Student: The target is ribonuclease Z from Flavobacteriia: MIIEKTDIATVIRNEKLSILDFFSNFSKNYAKFKNENLILDFSKSKGVDKENILLFLPIVKQHKNNGRSIVIILNEIEADNFPDEIIVVPTLVEGIDIIEMENIERDLGF

The starting antibody Fv, numbered sequentially along each chain, is: VH: QVQLVQSGAEVKKPGASVKVSCKASGYTFTDDILHWVRQAPGQGLEWMGETVSDDGPSTYNEKFKGKATMTRDTSTSTAYMELSSLRSEDTAVYYCTIAITGDIDRDYWGQGTLVTVSS VL: DIVMTQTPLSLSVTPGQPASISCRSSQSRLEYVLSYELEWYLQKPGQSPKLLIYKASIRASGVPDRFSGSGSGTDFTLKISRVEAEDVGVYYCFQFFLVTLTFGQGTKLEIK

In silico complex, binder last:
């Protein structure tokens, strides 16, 4: 896992691992990130499918219950139903935009 | 060569406190989560909580909230667990263990610290 | 909370014979995710626990090939094809899920 902290979010990138290996590593390290806005960047990941992304549903639900944002970056989005809780966008710029919008909504009490 | 060395055995009276230390060596104390696990005499392993590498908040098993306080000192590569208001049922061996960037079989345990609570 | 149930809690085995230990998780919601979060530990007498198996089936470094893990969903098995005297101790299954980390009760392996 490659970790980059920004003003808006912590970006966690996968370049070398399978998504299952990444999920295991992220889950073991989740305590570090539980109070931060997160971007999970899979743009350089290979063989990512809908089942791989659905692995993150329990983490996404818990993270949102903590009052923080989590967004997934995936270049080639196969157009299937993701649960509403899971936000997948194709680029980092779009991920940052989502988090900025959600920060504004939280600041307004929404 | 990662090593975790814990402080020595302690004998305490009910109502006292104890602070167990866990010193890491052989790496920089940065990208890890340190866990505390207890083992009462004749019993199994029980996860107590975890600390992160910086001064972020610790995460506790609900059973140990208010009993245990877990901290780190990154300048000395040492983690601490303080147990307050000790009772006889707090008699156990307490282990520290680290998951370092846990992508593969890196599993390091301290030698354990026996805390005995008796009148 | 996740509950990890091991069976048997105690096992006496003649040297050279196989042994099998079962672990069942109360959590079934994310079956193959649970397989990736399932580990086996051995605590030899007077020692700290040591990792044997991770991701349900992968042996940790230095673990003999007589140890194997299998299973998926909520049901997992640790097998020892031929028990040796050095295998005595307590075996724990372990599962982590986010901020919830749970050991099974342990299975004591003895030589008879």

All structures and binding effects here are computed predictions, not measurements.

What happens with heavy-chain isoleucine 33 to leucine, light-chain phenylalanine 96 to tyrosine and light-chain leucine 98 to asparagine?

Tutor: This candidate ranks lower than the start, which remains the parent. Originally, Ile33 in CDR-H1 rests against the target's Asn29 and Lys32, while in CDR-L3, Phe96 meets target Ser27 and Lys28, and Leu98 meets Pro58, Ile59 and Gln62. No reliable pose emerges afterwards, though polar asparagine may suit that largely nonpolar patch poorly.

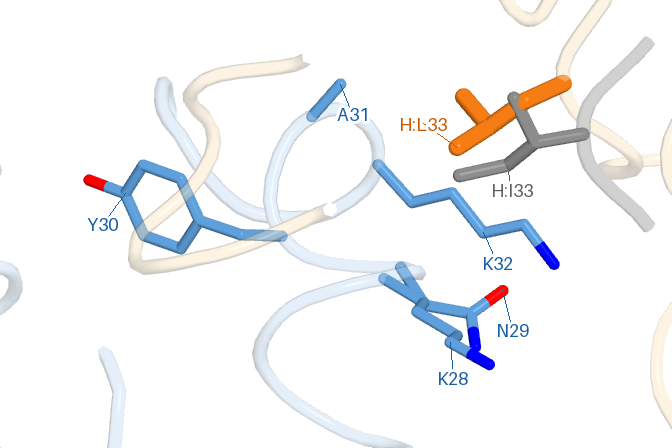
Heavy-chain isoleucine 33 to leucine near Asn29 and Lys32, with the old side chain gray, the new one orange and target residues blue. Only one of the repeated predictions is pictured each time, with dashes for its possible hydrogen bonds; the description keeps to bonds found in a majority of the models.

Student: And light-chain phenylalanine 96 to histidine with leucine 101 to glycine?

Tutor: The pair is predicted to be tolerated, but is not kept. His96 still touches target Lys28, though not Ser27, and light-chain Glu37 gains a salt bridge to that lysine. Position 101 has no stable contact either way.

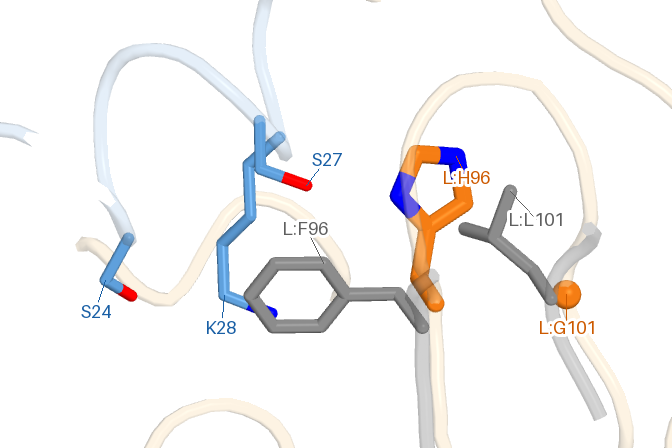
Light-chain phenylalanine 96 to histidine and leucine 101 to glycine, with target Ser27 and Lys28.

Student: What about heavy-chain aspartate 31 to tyrosine, with light-chain tyrosine 36 to leucine and glutamate 37 to lysine?

Tutor: That is less likely to bind, by the model, and its placement is uncertain. In the parent, Asp31 makes a backbone hydrogen bond to target Lys32, and CDR-L1's Tyr36 and Glu37 touch target Leu20 and Ser24, respectively. A new positive charge near target Lys28 could be unfavorable.

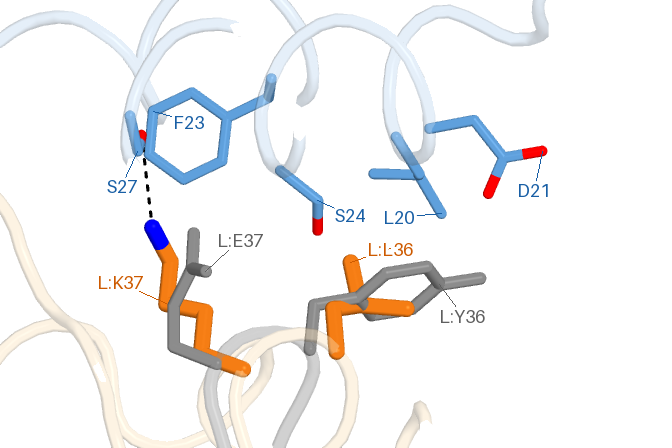
Light-chain tyrosine 36 to leucine and glutamate 37 to lysine, near target Leu20 and Ser24.

Student: Light-chain tyrosine 36 to valine with leucine 98 to isoleucine?

Tutor: It ranks level with the parent, which stays. Val36 keeps target Leu20 and adds Phe23 and Ser24, while Ile98 adds target Tyr30 to leucine's contacts. Branched hydrophobic residues seem to fit both sites, but more contacts bring no predicted gain.

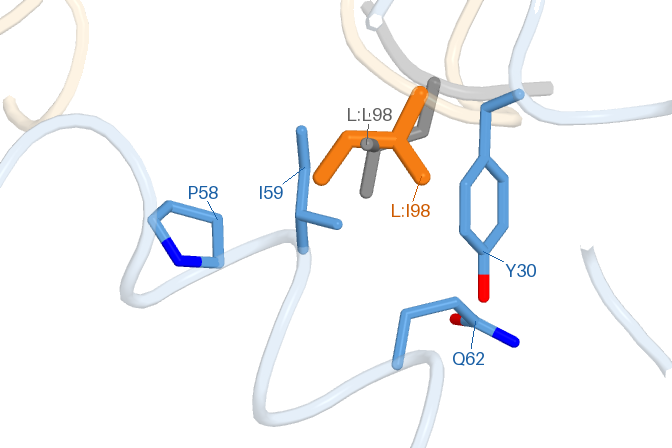
Light-chain leucine 98 to isoleucine, with target Tyr30, Pro58, Ile59 and Gln62.

Student: Heavy-chain proline 57 to glutamate with light-chain phenylalanine 96 to histidine?

Tutor: This is superior by the score and becomes the parent. Position 57 in CDR-H2 only grazes target Asn35, before and after. His96 retains target Lys28, and light-chain Leu98 now reaches Ser27. The histidine also appeared in a neutral candidate, so the glutamate may matter, but the contacts do not explain the gain.

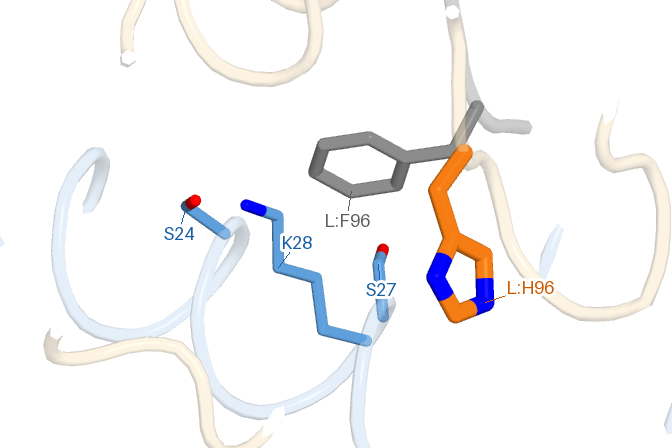
Light-chain phenylalanine 96 to histidine, near target Ser24, Ser27 and Lys28.

Student: What of heavy-chain isoleucine 33 to valine and valine 52 to glutamate, with light-chain glutamate 39 to leucine?

Tutor: Together they are predicted to be damaging. Val33 trades target Lys32 for Ala31, and Glu52 keeps valine's contacts with both. Leu39 cannot make the glutamate's salt bridge to target Lys28. Losing that charge partner is a plausible cause, despite a new bridge between heavy-chain Glu50 and target Lys34.

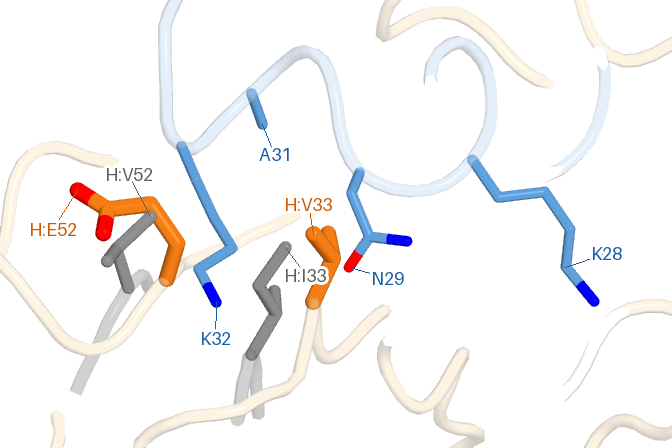
Heavy-chain isoleucine 33 to valine and valine 52 to glutamate, near target Ala31 and Lys32.

Student: Heavy-chain isoleucine 33 to threonine, with light-chain tyrosine 32 to histidine and histidine 96 to asparagine?

Tutor: That ranks far lower, with no dependable pose. The parent's Ile33 lies against target Asn29 and Lys32, Tyr32 against Leu55, and His96 against Lys28. All three replacements are smaller and fairly polar, so they may give up too much packing.

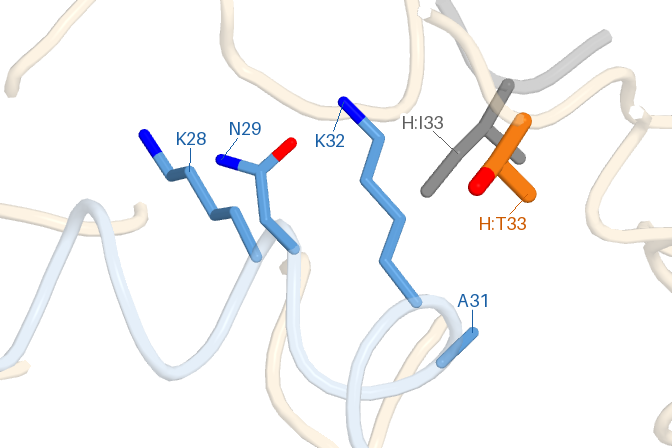
Heavy-chain isoleucine 33 to threonine, near target Asn29 and Lys32.

Student: How about heavy-chain isoleucine 33 to valine, alanine 99 to threonine and threonine 101 to leucine?

Tutor: This candidate is more likely to bind, by the model, and is the new parent. In CDR-H3, Ala99 made no lasting contact and Thr101 only brushed target Asn29. Now Thr99 hydrogen-bonds to target Asn29 and the Lys28 backbone, while Leu101 packs against target Met1, Ile3, Asn29 and Phe33. The loop also gains backbone hydrogen bonds to target Asn25 and Asn29, and Val33 adds target Ala31. A hydrophobic anchor flanked by hydrogen bonds probably helps, though no single change can take the credit.

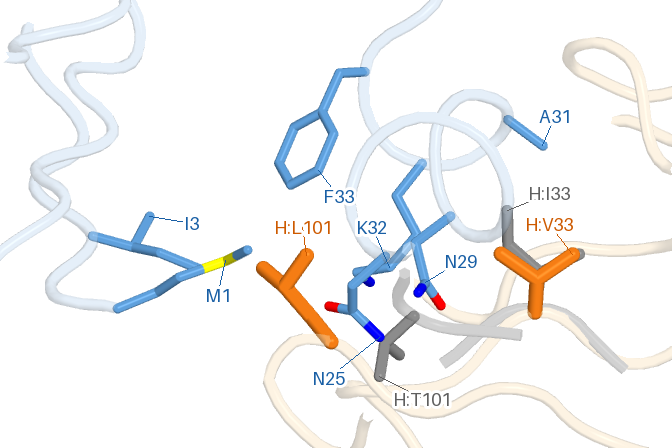
Heavy-chain threonine 101 to leucine and isoleucine 33 to valine near target Met1, Ile3, Asn29 and Phe33, with the old binder overlaid on the new pose.

Student: Heavy-chain aspartate 54 to glutamate, with light-chain tyrosine 36 to leucine and glutamate 37 to isoleucine?

Tutor: The set is predicted to be advantageous and is carried forward. Position 54 in CDR-H2 loses its salt bridge to target Lys5. Leu36 keeps target Leu20, Phe23 and a backbone hydrogen bond to Ser24, but leaves Leu55. Ile37 exchanges a hydrogen bond to target Ser27 for packing against Phe23. Covering this hydrophobic face of the helix may outweigh the lost polar contacts.

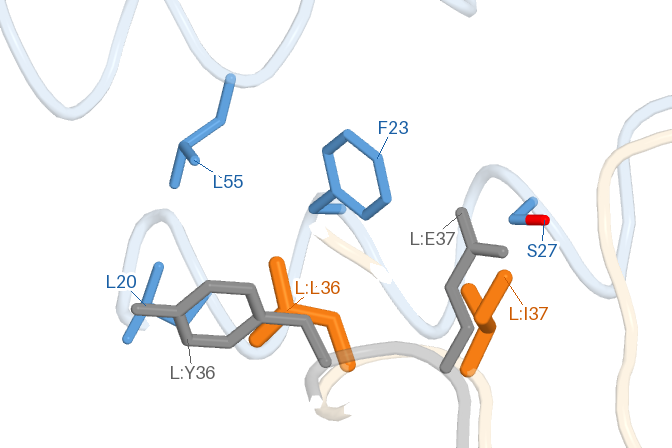
Light-chain tyrosine 36 to leucine and glutamate 37 to isoleucine, near target Leu20, Phe23 and Ser27.

Student: Heavy-chain valine 33 to tyrosine and glycine 102 to glutamine, with light-chain phenylalanine 97 to valine?

Tutor: It is far inferior by the score, and the model cannot place it confidently. In the parent, Val33 sits against target Asn29, Ala31 and Lys32, Gly102's backbone bonds to Asn25, and Phe97 covers Pro58 and Ile59. Bulk at the first two sites could crowd the helix, while valine may be too short at the third.

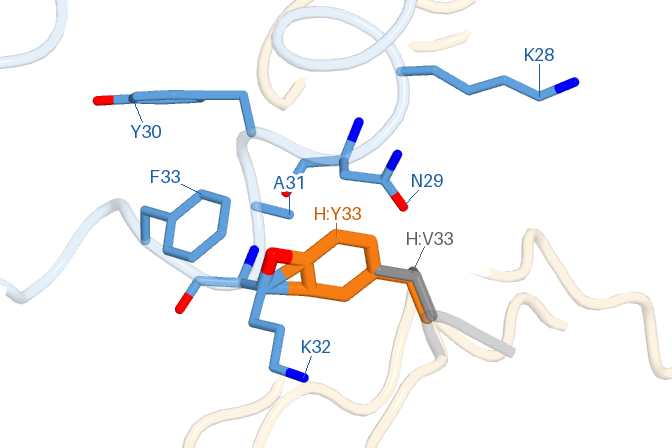
Heavy-chain valine 33 to tyrosine, near target Asn29, Ala31 and Lys32.

Student: Heavy-chain aspartate 31 to histidine with threonine 99 to serine?

Tutor: The ranking hardly moves, so the parent stays. His31 loses the backbone bond to target Lys32 and only skims it. Ser99 drops the bond to the target's Lys28 backbone but keeps the one to Asn29, suggesting that a small hydroxyl side chain suffices.

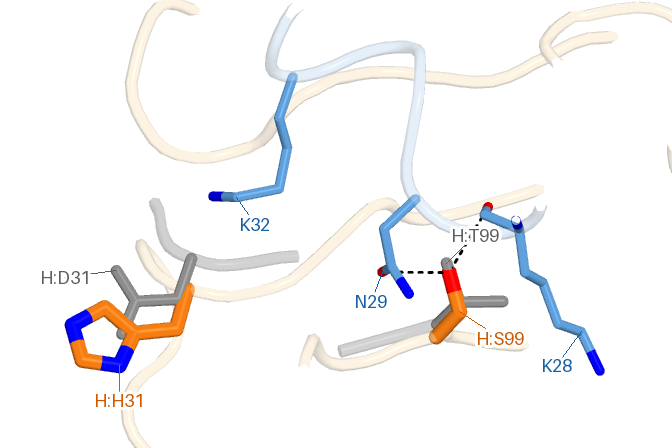
Heavy-chain threonine 99 to serine and aspartate 31 to histidine, with target Lys28, Asn29 and Lys32.

Student: Heavy-chain glutamate 50 to methionine, with light-chain valine 33 to isoleucine and histidine 96 to isoleucine?

Tutor: These are predicted to be tolerated, without replacing the parent. Met50 still touches target Ala31, and Ile33 still meets Phe23 and Leu55. Ile96 keeps target Lys28 but loses the contact with Ser24 and the hydrogen bonds to Ser27 that histidine makes in this parent, so those bonds look dispensable.

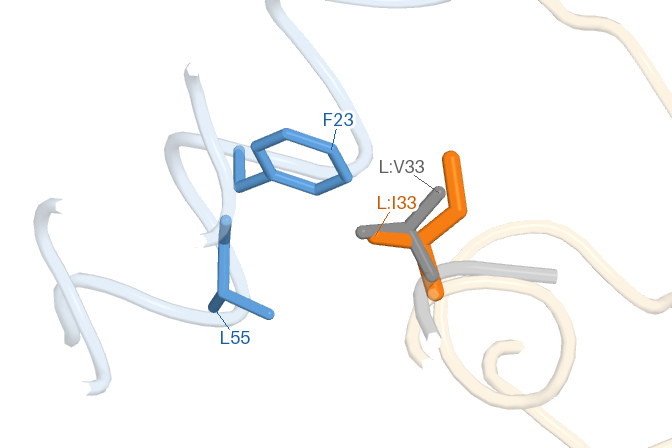
Light-chain valine 33 to isoleucine, with target Phe23 and Leu55.

Student: Heavy-chain glycine 56 to isoleucine, glutamate 57 to proline and threonine 99 to proline?

Tutor: That candidate ranks lower. Ile56 newly touches target Lys32, and Pro57 gains a backbone bond to Lys34. Pro99, however, has no hydroxyl and loses both hydrogen bonds, to target Lys28 and Asn29. Neighboring Ile100 also loses its bond to Asn29, so a loosened CDR-H3 may be the cost.

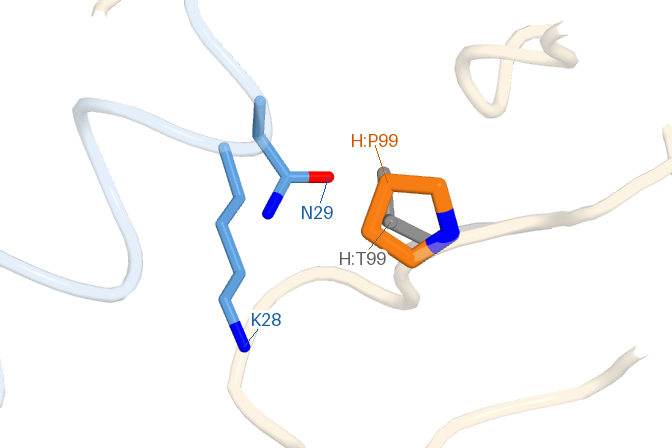
Heavy-chain threonine 99 to proline, with target Lys28 and Asn29.

Student: Heavy-chain threonine 99 to glutamate and leucine 101 to threonine, with light-chain valine 33 to isoleucine?

Tutor: By the model, this is less likely to bind. Glu99 replaces its hydrogen bonds with a salt bridge to target Lys28. Thr101 bonds to target Asn29 and Lys32 but leaves Ile3, Asn25 and Phe33, while Ile33 keeps valine's contacts. The new polar links apparently do not make up for the lost packing and backbone bonds.

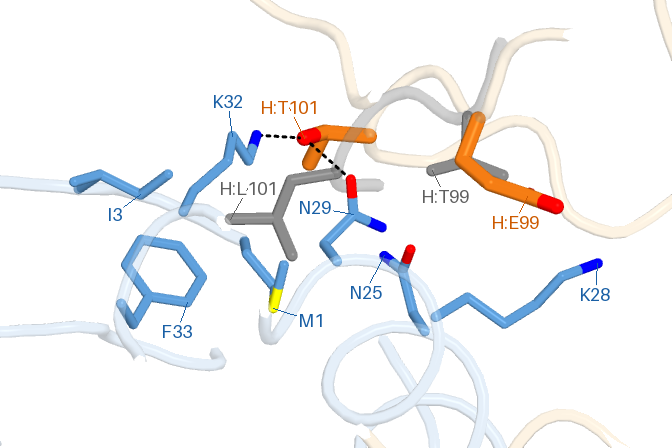
Heavy-chain leucine 101 to threonine and threonine 99 to glutamate, near target Ile3, Lys28, Asn29 and Phe33.

Student: Heavy-chain glycine 102 to proline with light-chain phenylalanine 97 to arginine?

Tutor: The pair is predicted to be severely damaging. Pro102, which has no backbone NH and restricts the loop's shape, loses the bond to target Asn25. Charged Arg97 loses the nonpolar Pro58 and Ile59 of the target. Either loss could be responsible.

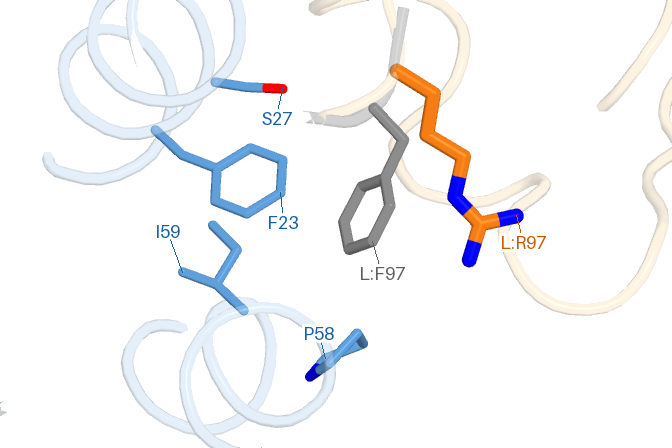
Light-chain phenylalanine 97 to arginine, near target Pro58 and Ile59.

Student: Heavy-chain leucine 101 to serine with light-chain phenylalanine 97 to tyrosine?

Tutor: It ranks far below the parent. Ser101 loses target Ile3 and Phe33 and merely grazes the rest of leucine's site, and heavy-chain Thr99 and Ile100 lose their hydrogen bonds. Tyr97 keeps target Pro58 but swaps packing against Ile59 for a bond to its backbone. Both changes plausibly weaken hydrophobic contact.

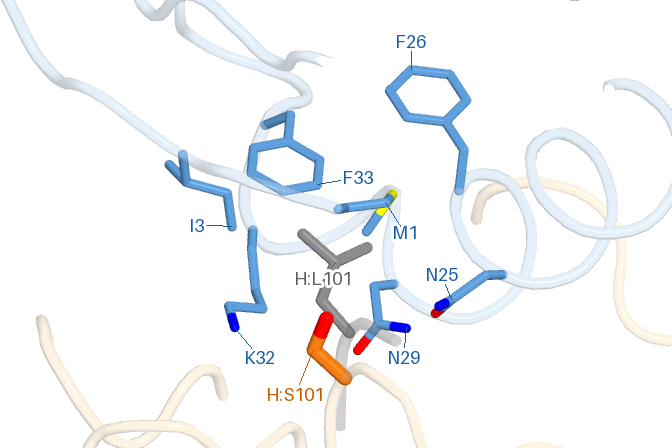
Heavy-chain leucine 101 to serine, near target Met1, Ile3, Asn29 and Phe33.

Student: Heavy-chain leucine 101 to tyrosine, with light-chain tyrosine 54 to leucine and phenylalanine 97 to leucine?

Tutor: This is markedly inferior by the score. Tyr101 keeps leucine's contacts and adds target Phe26, yet nearby CDR-H3 hydrogen bonds disappear. Framework position 54 loses a faint contact with target Asp21, and Leu97 leaves Ile59 and scarcely reaches Pro58. The larger ring may displace the loop, or the missing phenylalanine may dominate.

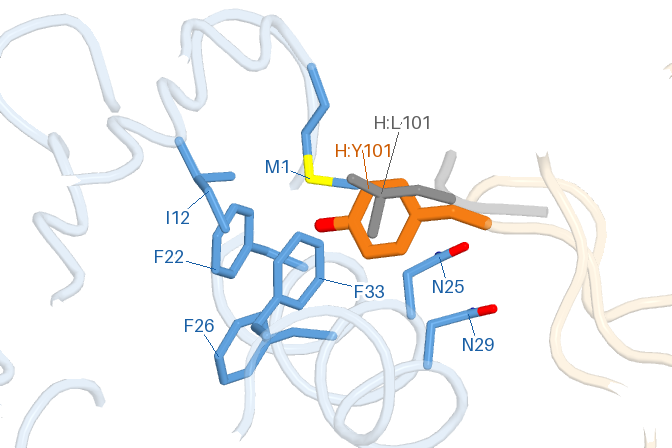
Heavy-chain leucine 101 to tyrosine, near target Met1, Phe26, Asn29 and Phe33.

Student: Which design comes out best overall?

Tutor: The ninth candidate, which ranks far above the start and has a confidently predicted interface. It carries heavy-chain Val33, Glu54, Glu57, Thr99 and Leu101, and light-chain Leu36, Ile37 and His96.

Its sequence is: VH: QVQLVQSGAEVKKPGASVKVSCKASGYTFTDDVLHWVRQAPGQGLEWMGETVSEDGESTYNEKFKGKATMTRDTSTSTAYMELSSLRSEDTAVYYCTITILGDIDRDYWGQGTLVTVSS VL: DIVMTQTPLSLSVTPGQPASISCRSSQSRLEYVLSLILEWYLQKPGQSPKLLIYKASIRASGVPDRFSGSGSGTDFTLKISRVEAEDVGVYYCFQHFLVTLTFGQGTKLEIK

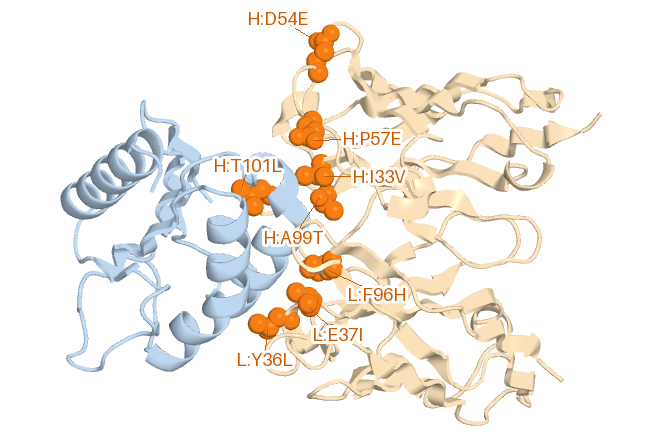
The final complex, with the target pale blue, the binder pale orange and side chains that differ from the start as orange spheres.

Student: What does this target want from a binder?

Tutor: The predictions favor hydrophobic packing around hydrogen bonds to the helix bearing target Asn25, Lys28 and Asn29. On the heavy chain, that means leucine at 101 against target Met1, Ile3 and Phe33, threonine or serine at 99, glycine at 102 and a compact hydrophobic residue at 33. On the light chain, it means aliphatic residues at 33, 36 and 37 around target Phe23, glutamate at 39 for Lys28, phenylalanine at 97 over Pro58 and Ile59, and leucine or isoleucine at 98.

They disfavor small polar residues at heavy-chain 101, proline at heavy-chain 99 or 102, and replacing light-chain Phe97, which always accompanies a large drop. Because changes come in groups, each preference is an inference.